Mutating a nanobody against ribonuclease VapC

The target is ribonuclease VapC from Haloarculaceae: MILDACFLIDLLEGDDAAVAKLDEISDDLLVVPTLVYTEVAVGIDPETAAGKRFEEIMDGIPLAPYDGEATRHAVDVQRDLQSRGERIGAVDAMIAGIALARGEPIVTRNAGEFARTPVRVSPY

The starting nanobody is: QVQLQESGGGLVQPGGSLRLSCAASGRVDNIIASSWFRQAPGKEREFVATALRWRGLIFYADSVQGRFTVSRDNAKNTVYLQMNSLKPEDTAVYYCAIYLRLDDGSPETYWGQGTQVTVSS

In silico complex, binder last:
């Protein structure tokens, strides 16, 4: 299960849908894309309680890299969408590439961002 | 059916302490998380703390970190919020939320009625 930025942010704020989703997937292998880690962590001061909570959550969750295979998938996804005038955000295409390289669904509130991609979505 | 009973609110001087309780009754066999929220007059409801079943992890809002502590009595299905070093800005109605996994696997959230906390000289 690949966790996206909105899920991590919602979880840190005690969002009931995110809390319920975490319980549902608690026995699955959870991974966070390196890009997602960067996006969330930049917005959090590490010296605050939120920063320490984020570190506690991330402890024991592997980072999924944006490697060569993920990159090739991201290019394929965005080229296909672009040919139809349906480009998505560059970061979302990269996350889709990671998900496709791993063959795993994305846990997201934003199912619409991935709906036109071959990525499986596990919405919350 | 699930019912929540919040208690422990009141009037306290700055620097004082209060302990809020949230007792869940009814069909509460599968509590997956519990939270405290608060709402000051004219403001939106804000997050205070969440206790997850997942890894026993507990989160606090920055504004209360180090002053507030969540604890649970699973035998009584009760969640506590110990509030120390209270400040006037902690004045609000405090709401308990209990997150359940129902028998059919669906999630449900139950909210208490709220308890007033007033911090004033």
């Amino acid at each position: 299960m690949i966790l996206d930025a909105c899920f991590l942010i919602d979880l840190l704020e005690g969002d009931d849908a995110a809390v319920a989703k975490l319980d549902e997937i608690s026995d699955d292998l959870l991974v966070v894309p390196t890009l997602v880690y960067t996006e969330v962590a930049v917005g959090i001061d590490p010296e605050t309680a939120a920063g320490k909570r984020f570190e506690e959550i991330m402890d024991g969750i592997p980072l999924a890299p944006y490697d060569g295979e993920a990159t090739r998938h991201a290019v394929d996804v965005q080229r296909d969408l672009q040919s139809r005038g349906e480009r998505i955000g560059a970061v979302d295409a990269m996350i889709a590439g990671i998900a496709l390289a791993r063959g795993e669904p994305i846990v997201t509130r934003n199912a619409g961002e991935f709906a036109r991609t071959p990525v499986r979505v596990s919405p919350y | 059916q699930v019912q929540l009973q919040e208690s422990g609110g009141g009037l306290v001087q700055p620097g004082g302490s209060l302990r809020l309780s949230c007792a869940a009754s009814g069909r509460v066999d599968n509590i997956i998380a519990s939270s405290w929220f608060r709402q000051a007059p004219g403001k939106e409801r804000e997050f205070v703390a969440t206790a997850l079943r997942w890894r026993g992890l507990i989160f606090y809002a920055d504004s209360v970190q180090g002053r507030f502590t969540v604890s649970r009595d699973n035998a009584k299905n009760t969640v506590y919020l110990q509030m120390n070093s209270l400040k006037p800005e902690d004045t609000a109605v405090y709401y308990c939320a209990i997150y359940l996994r129902l028998d059919d696997g669906s999630p449900e959230t139950y909210w208490g009625q709220g308890t007033q906390v007033t911090v004033s000289s």

Every structure and binding outcome described here is computed rather than measured.

True or false: relative to the starting design, our first parent, F59Q/R101E would favor binding. False; it is predicted to disfavor binding greatly, and the parent stays. In the parent, F59 in CDR2 rests against target L12 and R53, while R101 in CDR3 forms a salt bridge with target D23 and hydrogen bonds to the backbone of target A20. The mutant cannot be placed reliably. Glutamate probably repels D23, and glutamine offers less nonpolar surface, but either mutation could dominate.

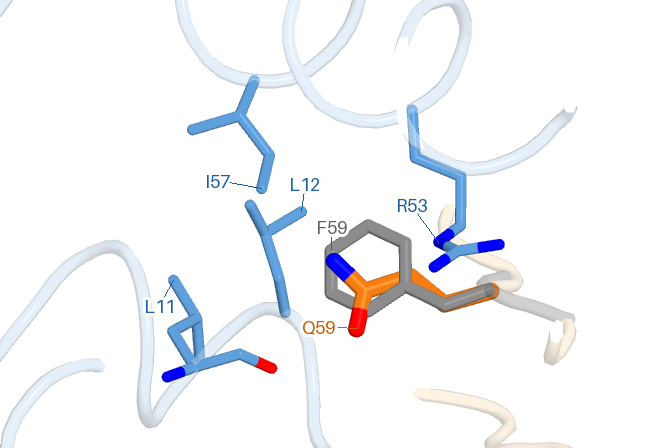
F59Q, overlaid on the parent's pose near target L11, L12, R53 and I57, with the old side chain gray, the new one orange and target residues blue. Here and below, any dashes link polar atoms that lie close in one sampled model; the discussion ignores those that don't recur across predictions.

In your opinion, does P107S/T109R push affinity up or down? Up, by prediction, and this mutant becomes the parent. In CDR3, R109 replaces threonine's hydrogen bond to target D16 with a salt bridge, while S107 gives up most of proline's contact with target A20. The new charge pair plausibly outweighs that loss, though neither mutation is tested alone and contacts also change elsewhere.

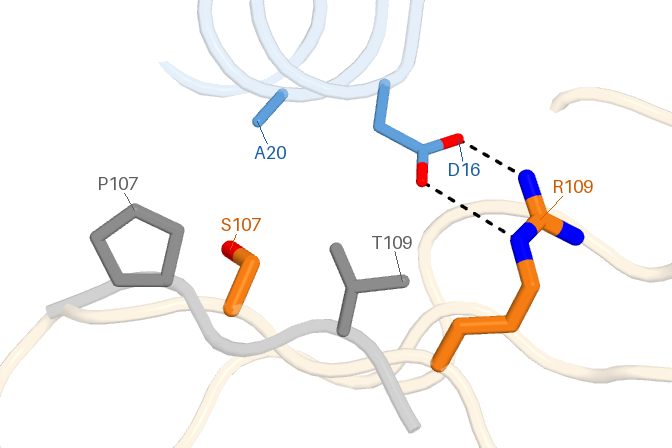
P107S/T109R with target D16 and A20.

Is W54Q/L57N likely to strengthen binding? No, predicted binding is far weaker. The parent's CDR2 lays W54 against target L22, S26 and I61, and L57 against target E56 and I57. Polar amides are probably poor covers for this largely nonpolar surface, and the mutant finds no convincing pose.

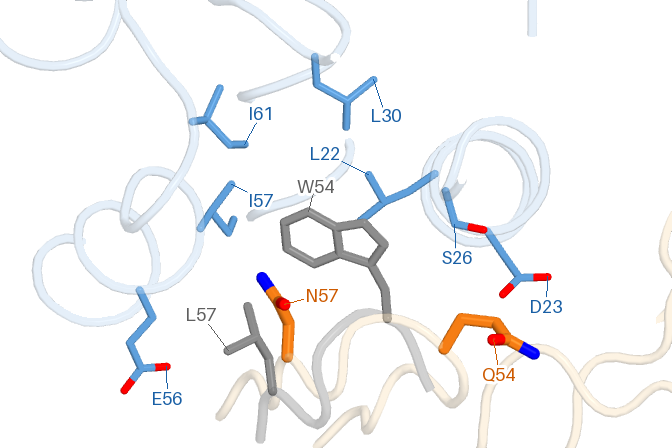
W54Q/L57N with target L22, S26, E56, I57 and I61.

Is binding lost with W54V/R101V? Yes, modelled binding declines sharply, leaving no dependable complex. Valine keeps binder position 54 nonpolar but is probably too short to span target L22, S26 and I61. At binder position 101, it cannot form the salt bridge to target D23. The two costs cannot be separated here.

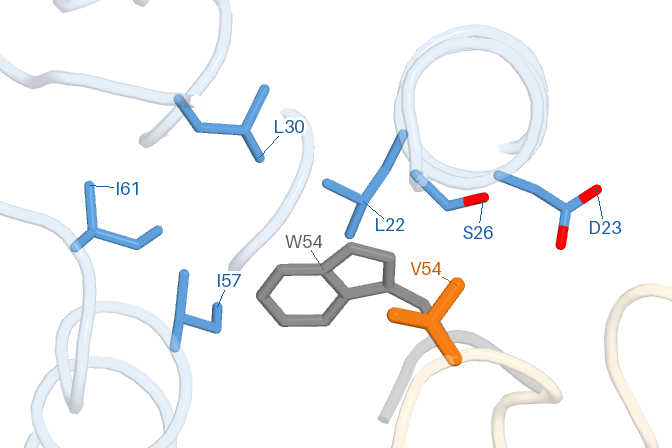
W54V, overlaid on the parent's pose near target L22, S26 and I61.

Following I32R/A33V, how does the binder compare with the parent? It is predicted to bind far worse. In the parent's CDR1, I32 sits against target A20 and D23, and A33 only grazes target V19. The larger side chains may crowd this target helix, although the mutant's placement is too uncertain to show it.

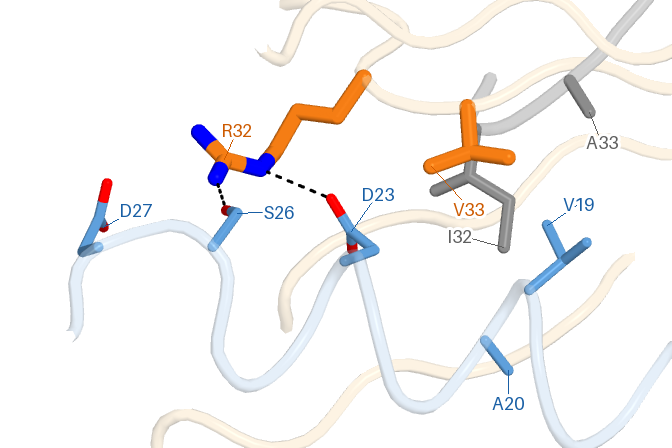
I32R/A33V with target V19, A20 and D23.

True or false: relative to the parent, R53Y would favor binding. False; it strongly disfavors computed binding. The binder's R53, in CDR2, forms a salt bridge with target D23, and with tyrosine there no trustworthy pose emerges. This lone mutation suggests that the charge pair matters even with binder R101 available to the same aspartate.

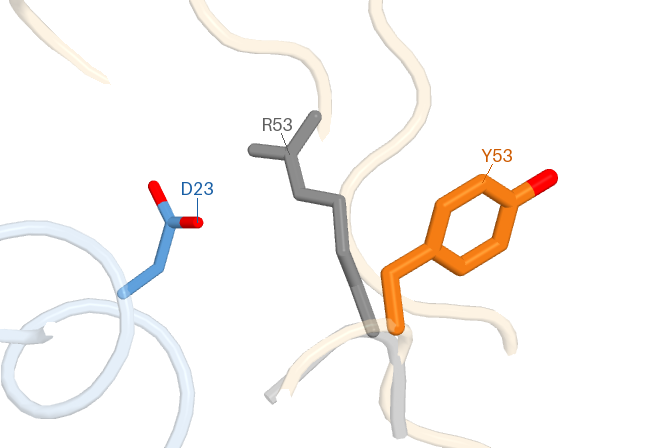
R53Y with target D23.

Would you say I32K pushes affinity up or down? Down, and far down, in the prediction. A lysine near target D23 might seem attractive, yet the mutant has no well-defined pose. The branched, nonpolar I32 of the binder probably fits against target A20 and D23 in a way that a flexible, charged chain cannot.

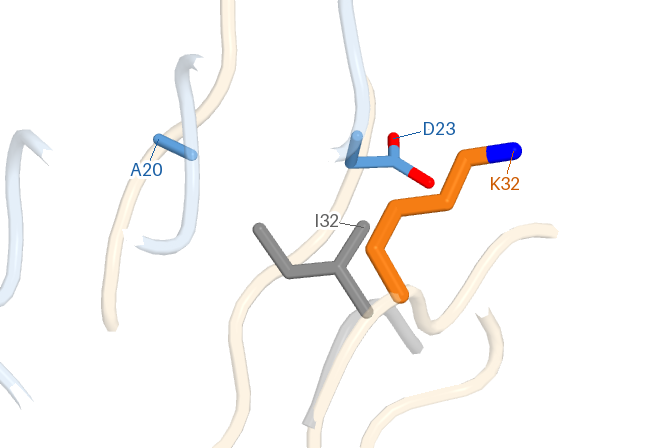
I32K with target A20 and D23.

Is Y99M likely to strengthen binding? Yes, predicted binding improves, and the mutation is carried forward. In CDR3, Y99 contacts target D16 and A20 and hydrogen bonds to the D16 backbone. M99 gives up that bond and lies against target D16 and V19. A flexible, nonpolar side chain seems to suit this stretch of helix well enough to repay the lost bond.

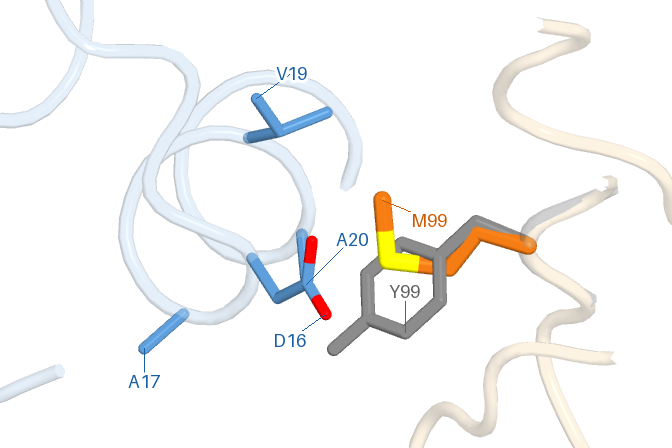
Y99M with target D16, V19 and A20.

Is binding lost with L52W/S106R? No, the model shows a gain, making this mutant the parent. In CDR2, L52 scarcely reaches target V19, whereas W52 nestles among target L11, V19, L22 and I57. Binder M99 also picks up target A20. Position 106 in CDR3 has no lasting target contact before or after, so the tryptophan's coverage of a hydrophobic patch is the likelier cause, though it is not isolated.

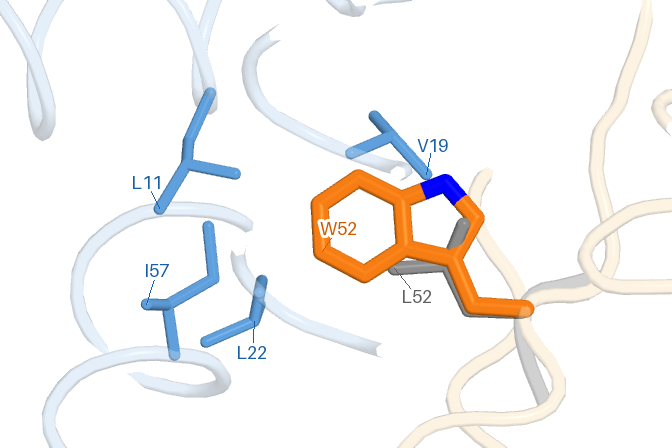
L52W with target L11, V19, L22 and I57.

Following R53L/R55G, how does the binder compare with the parent? It is expected to bind much worse, and its position on the target is unresolved. Leucine cannot keep binder R53's salt bridge to target D23. Glycine removes the CDR2 side chain, R55, that hydrogen bonds to the target backbone at E56, I57 and D59. Both losses may contribute.

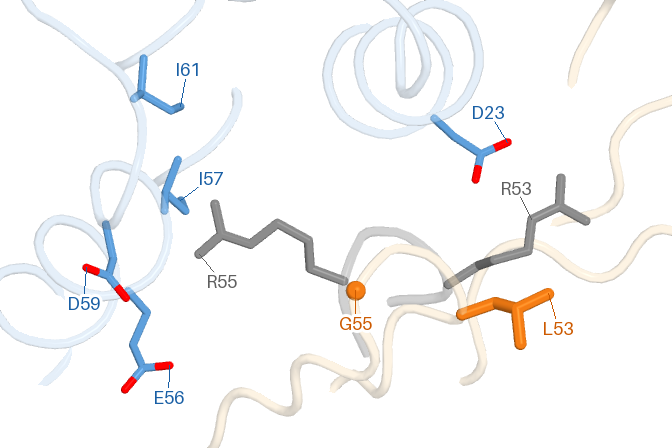
R53L/R55G, overlaid on the parent's pose near target D23, E56, I57 and D59.

True or false: relative to the parent, M99Y would favor binding. False; the reversion is predicted to disfavor it heavily. Tyrosine regains its hydrogen bond to the backbone of target D16 and still touches D16 and A20, but loses methionine's contact with target V19. The swap has now run both ways, and both results suggest that nonpolar fit at V19 is worth more than this bond.

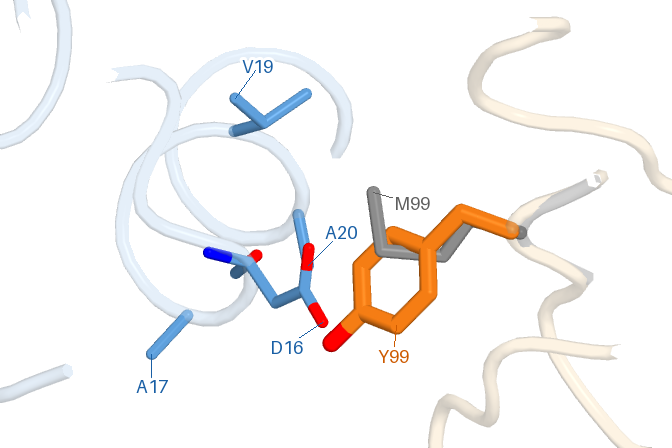
M99Y with target D16, V19 and A20.

What is your view: does W52S/R55D push affinity up or down? Steeply down, as computed, with no credible pose. Serine is probably too small and polar for the hydrophobic patch under binder W52. Aspartate cannot donate binder R55's hydrogen bonds to the target backbone, and it may be repelled by target E56 and D59.

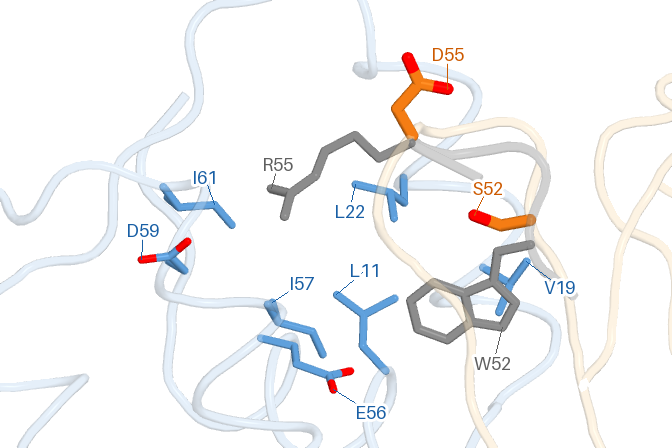
W52S/R55D with target L11, V19, L22, E56, I57 and D59.

Is I32V/W52L likely to strengthen binding? No, it is predicted to weaken it. Binder V32 keeps contact with target D23 but loses A20, and binder L52 merely brushes target V19 where tryptophan covered the whole patch. Both residues remain nonpolar, so reduced reach is the likely cost, with each one's share unknown.

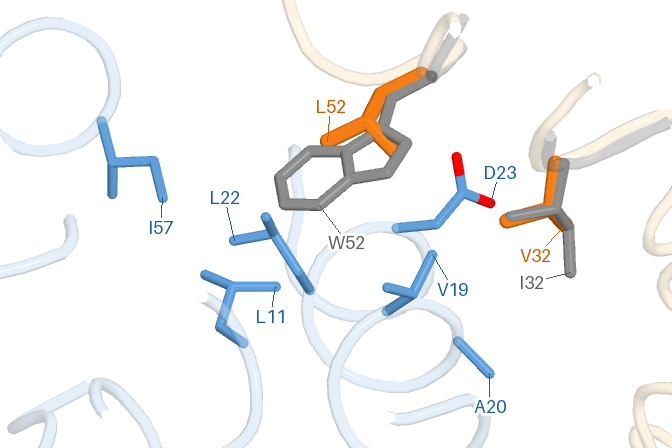
I32V/W52L with target L11, V19, A20, L22, D23 and I57.

Is binding lost with F59N? Yes, predicted binding falls a long way. In this parent, F59 lies across target R53, E56 and I57, of which asparagine retains only R53. The backbone of binder Y60 gains a hydrogen bond to that same target arginine, but this apparently cannot replace the ring's broad contact with the helix.

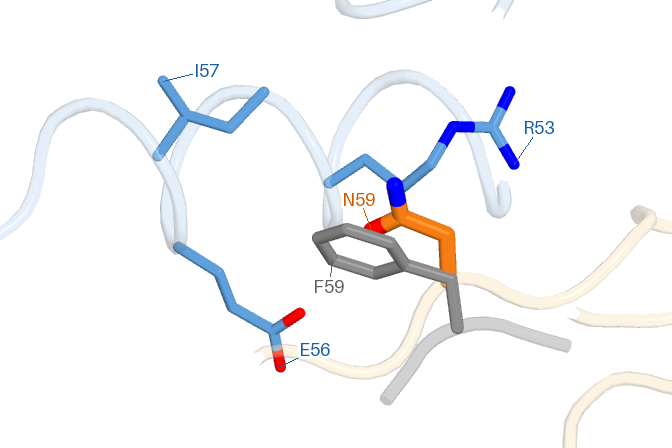
F59N with target R53, E56 and I57.

Following W52V/W54Y, how does the binder compare with the parent? It binds far worse in the model. Binder V52 reaches only target V19, while Y54 keeps target L22 and S26 but trades I61 for L30. Binder R55 also loses its hydrogen bond to target D59, and binder M99 its contact with target V19. Shrinking both tryptophans seems to loosen their neighbors too.

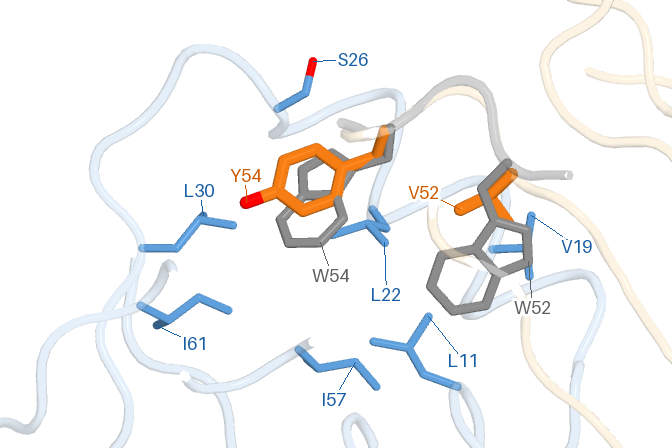
W52V/W54Y with target L11, V19, L22, S26, L30, I57 and I61.

True or false: relative to the parent, R53I/M99W would favor binding. False; predicted binding is much poorer. The pose shifts, and neither new residue holds a stable target contact. The salt bridges from binder R53 to target D23 and from binder R109 to target D16 disappear, as does binder L57's contact with target I57. Lost charge, excess bulk at position 99, or both could displace the nanobody.

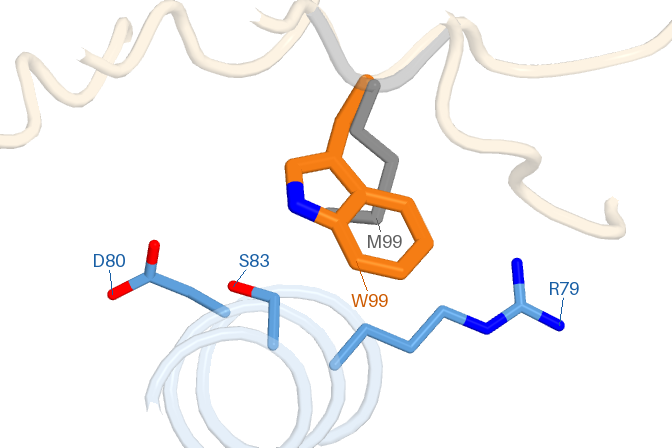
M99W, with the parent overlaid on the mutant's pose near target R79, D80 and S83.

The best design carries L52W/Y99M/S106R/P107S/T109R, has a confidently modelled interface and is predicted to bind far better than the start: QVQLQESGGGLVQPGGSLRLSCAASGRVDNIIASSWFRQAPGKEREFVATAWRWRGLIFYADSVQGRFTVSRDNAKNTVYLQMNSLKPEDTAVYYCAIMLRLDDGRSERYWGQGTQVTVSS

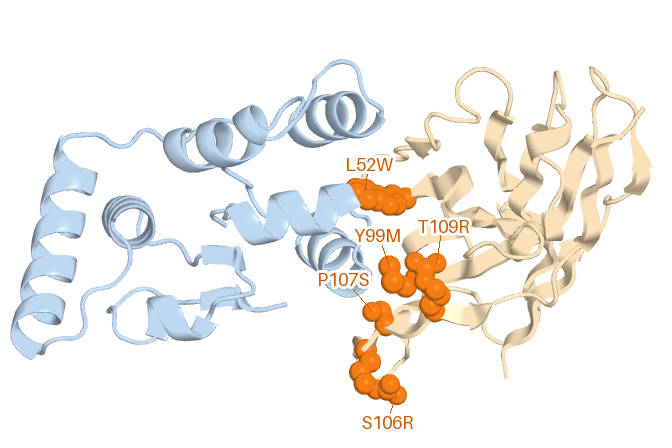
The final complex, with the target pale blue, the binder pale orange and the mutated side chains as orange spheres.

The predictions favor a binder with a broad nonpolar center in CDR2: W52 on target L11, V19, L22 and I57, W54 on target L22, S26 and I61, and L57 and F59 along target E56 and I57. Beside it, they favor isoleucine at binder position 32 and methionine over tyrosine at 99.

Around that center, they favor binder arginines with specific partners: R53 and R101 for target D23, R109 for target D16, and R55 for the target backbone at E56, I57 and D59. Single mutations support the choices at binder positions 32, 53, 59 and 99, while the rest are inferred from paired mutations and contacts. The predictions argue against making the central side chains smaller or polar, removing the interface arginines, or putting a positive charge at position 32 simply because a target aspartate is near.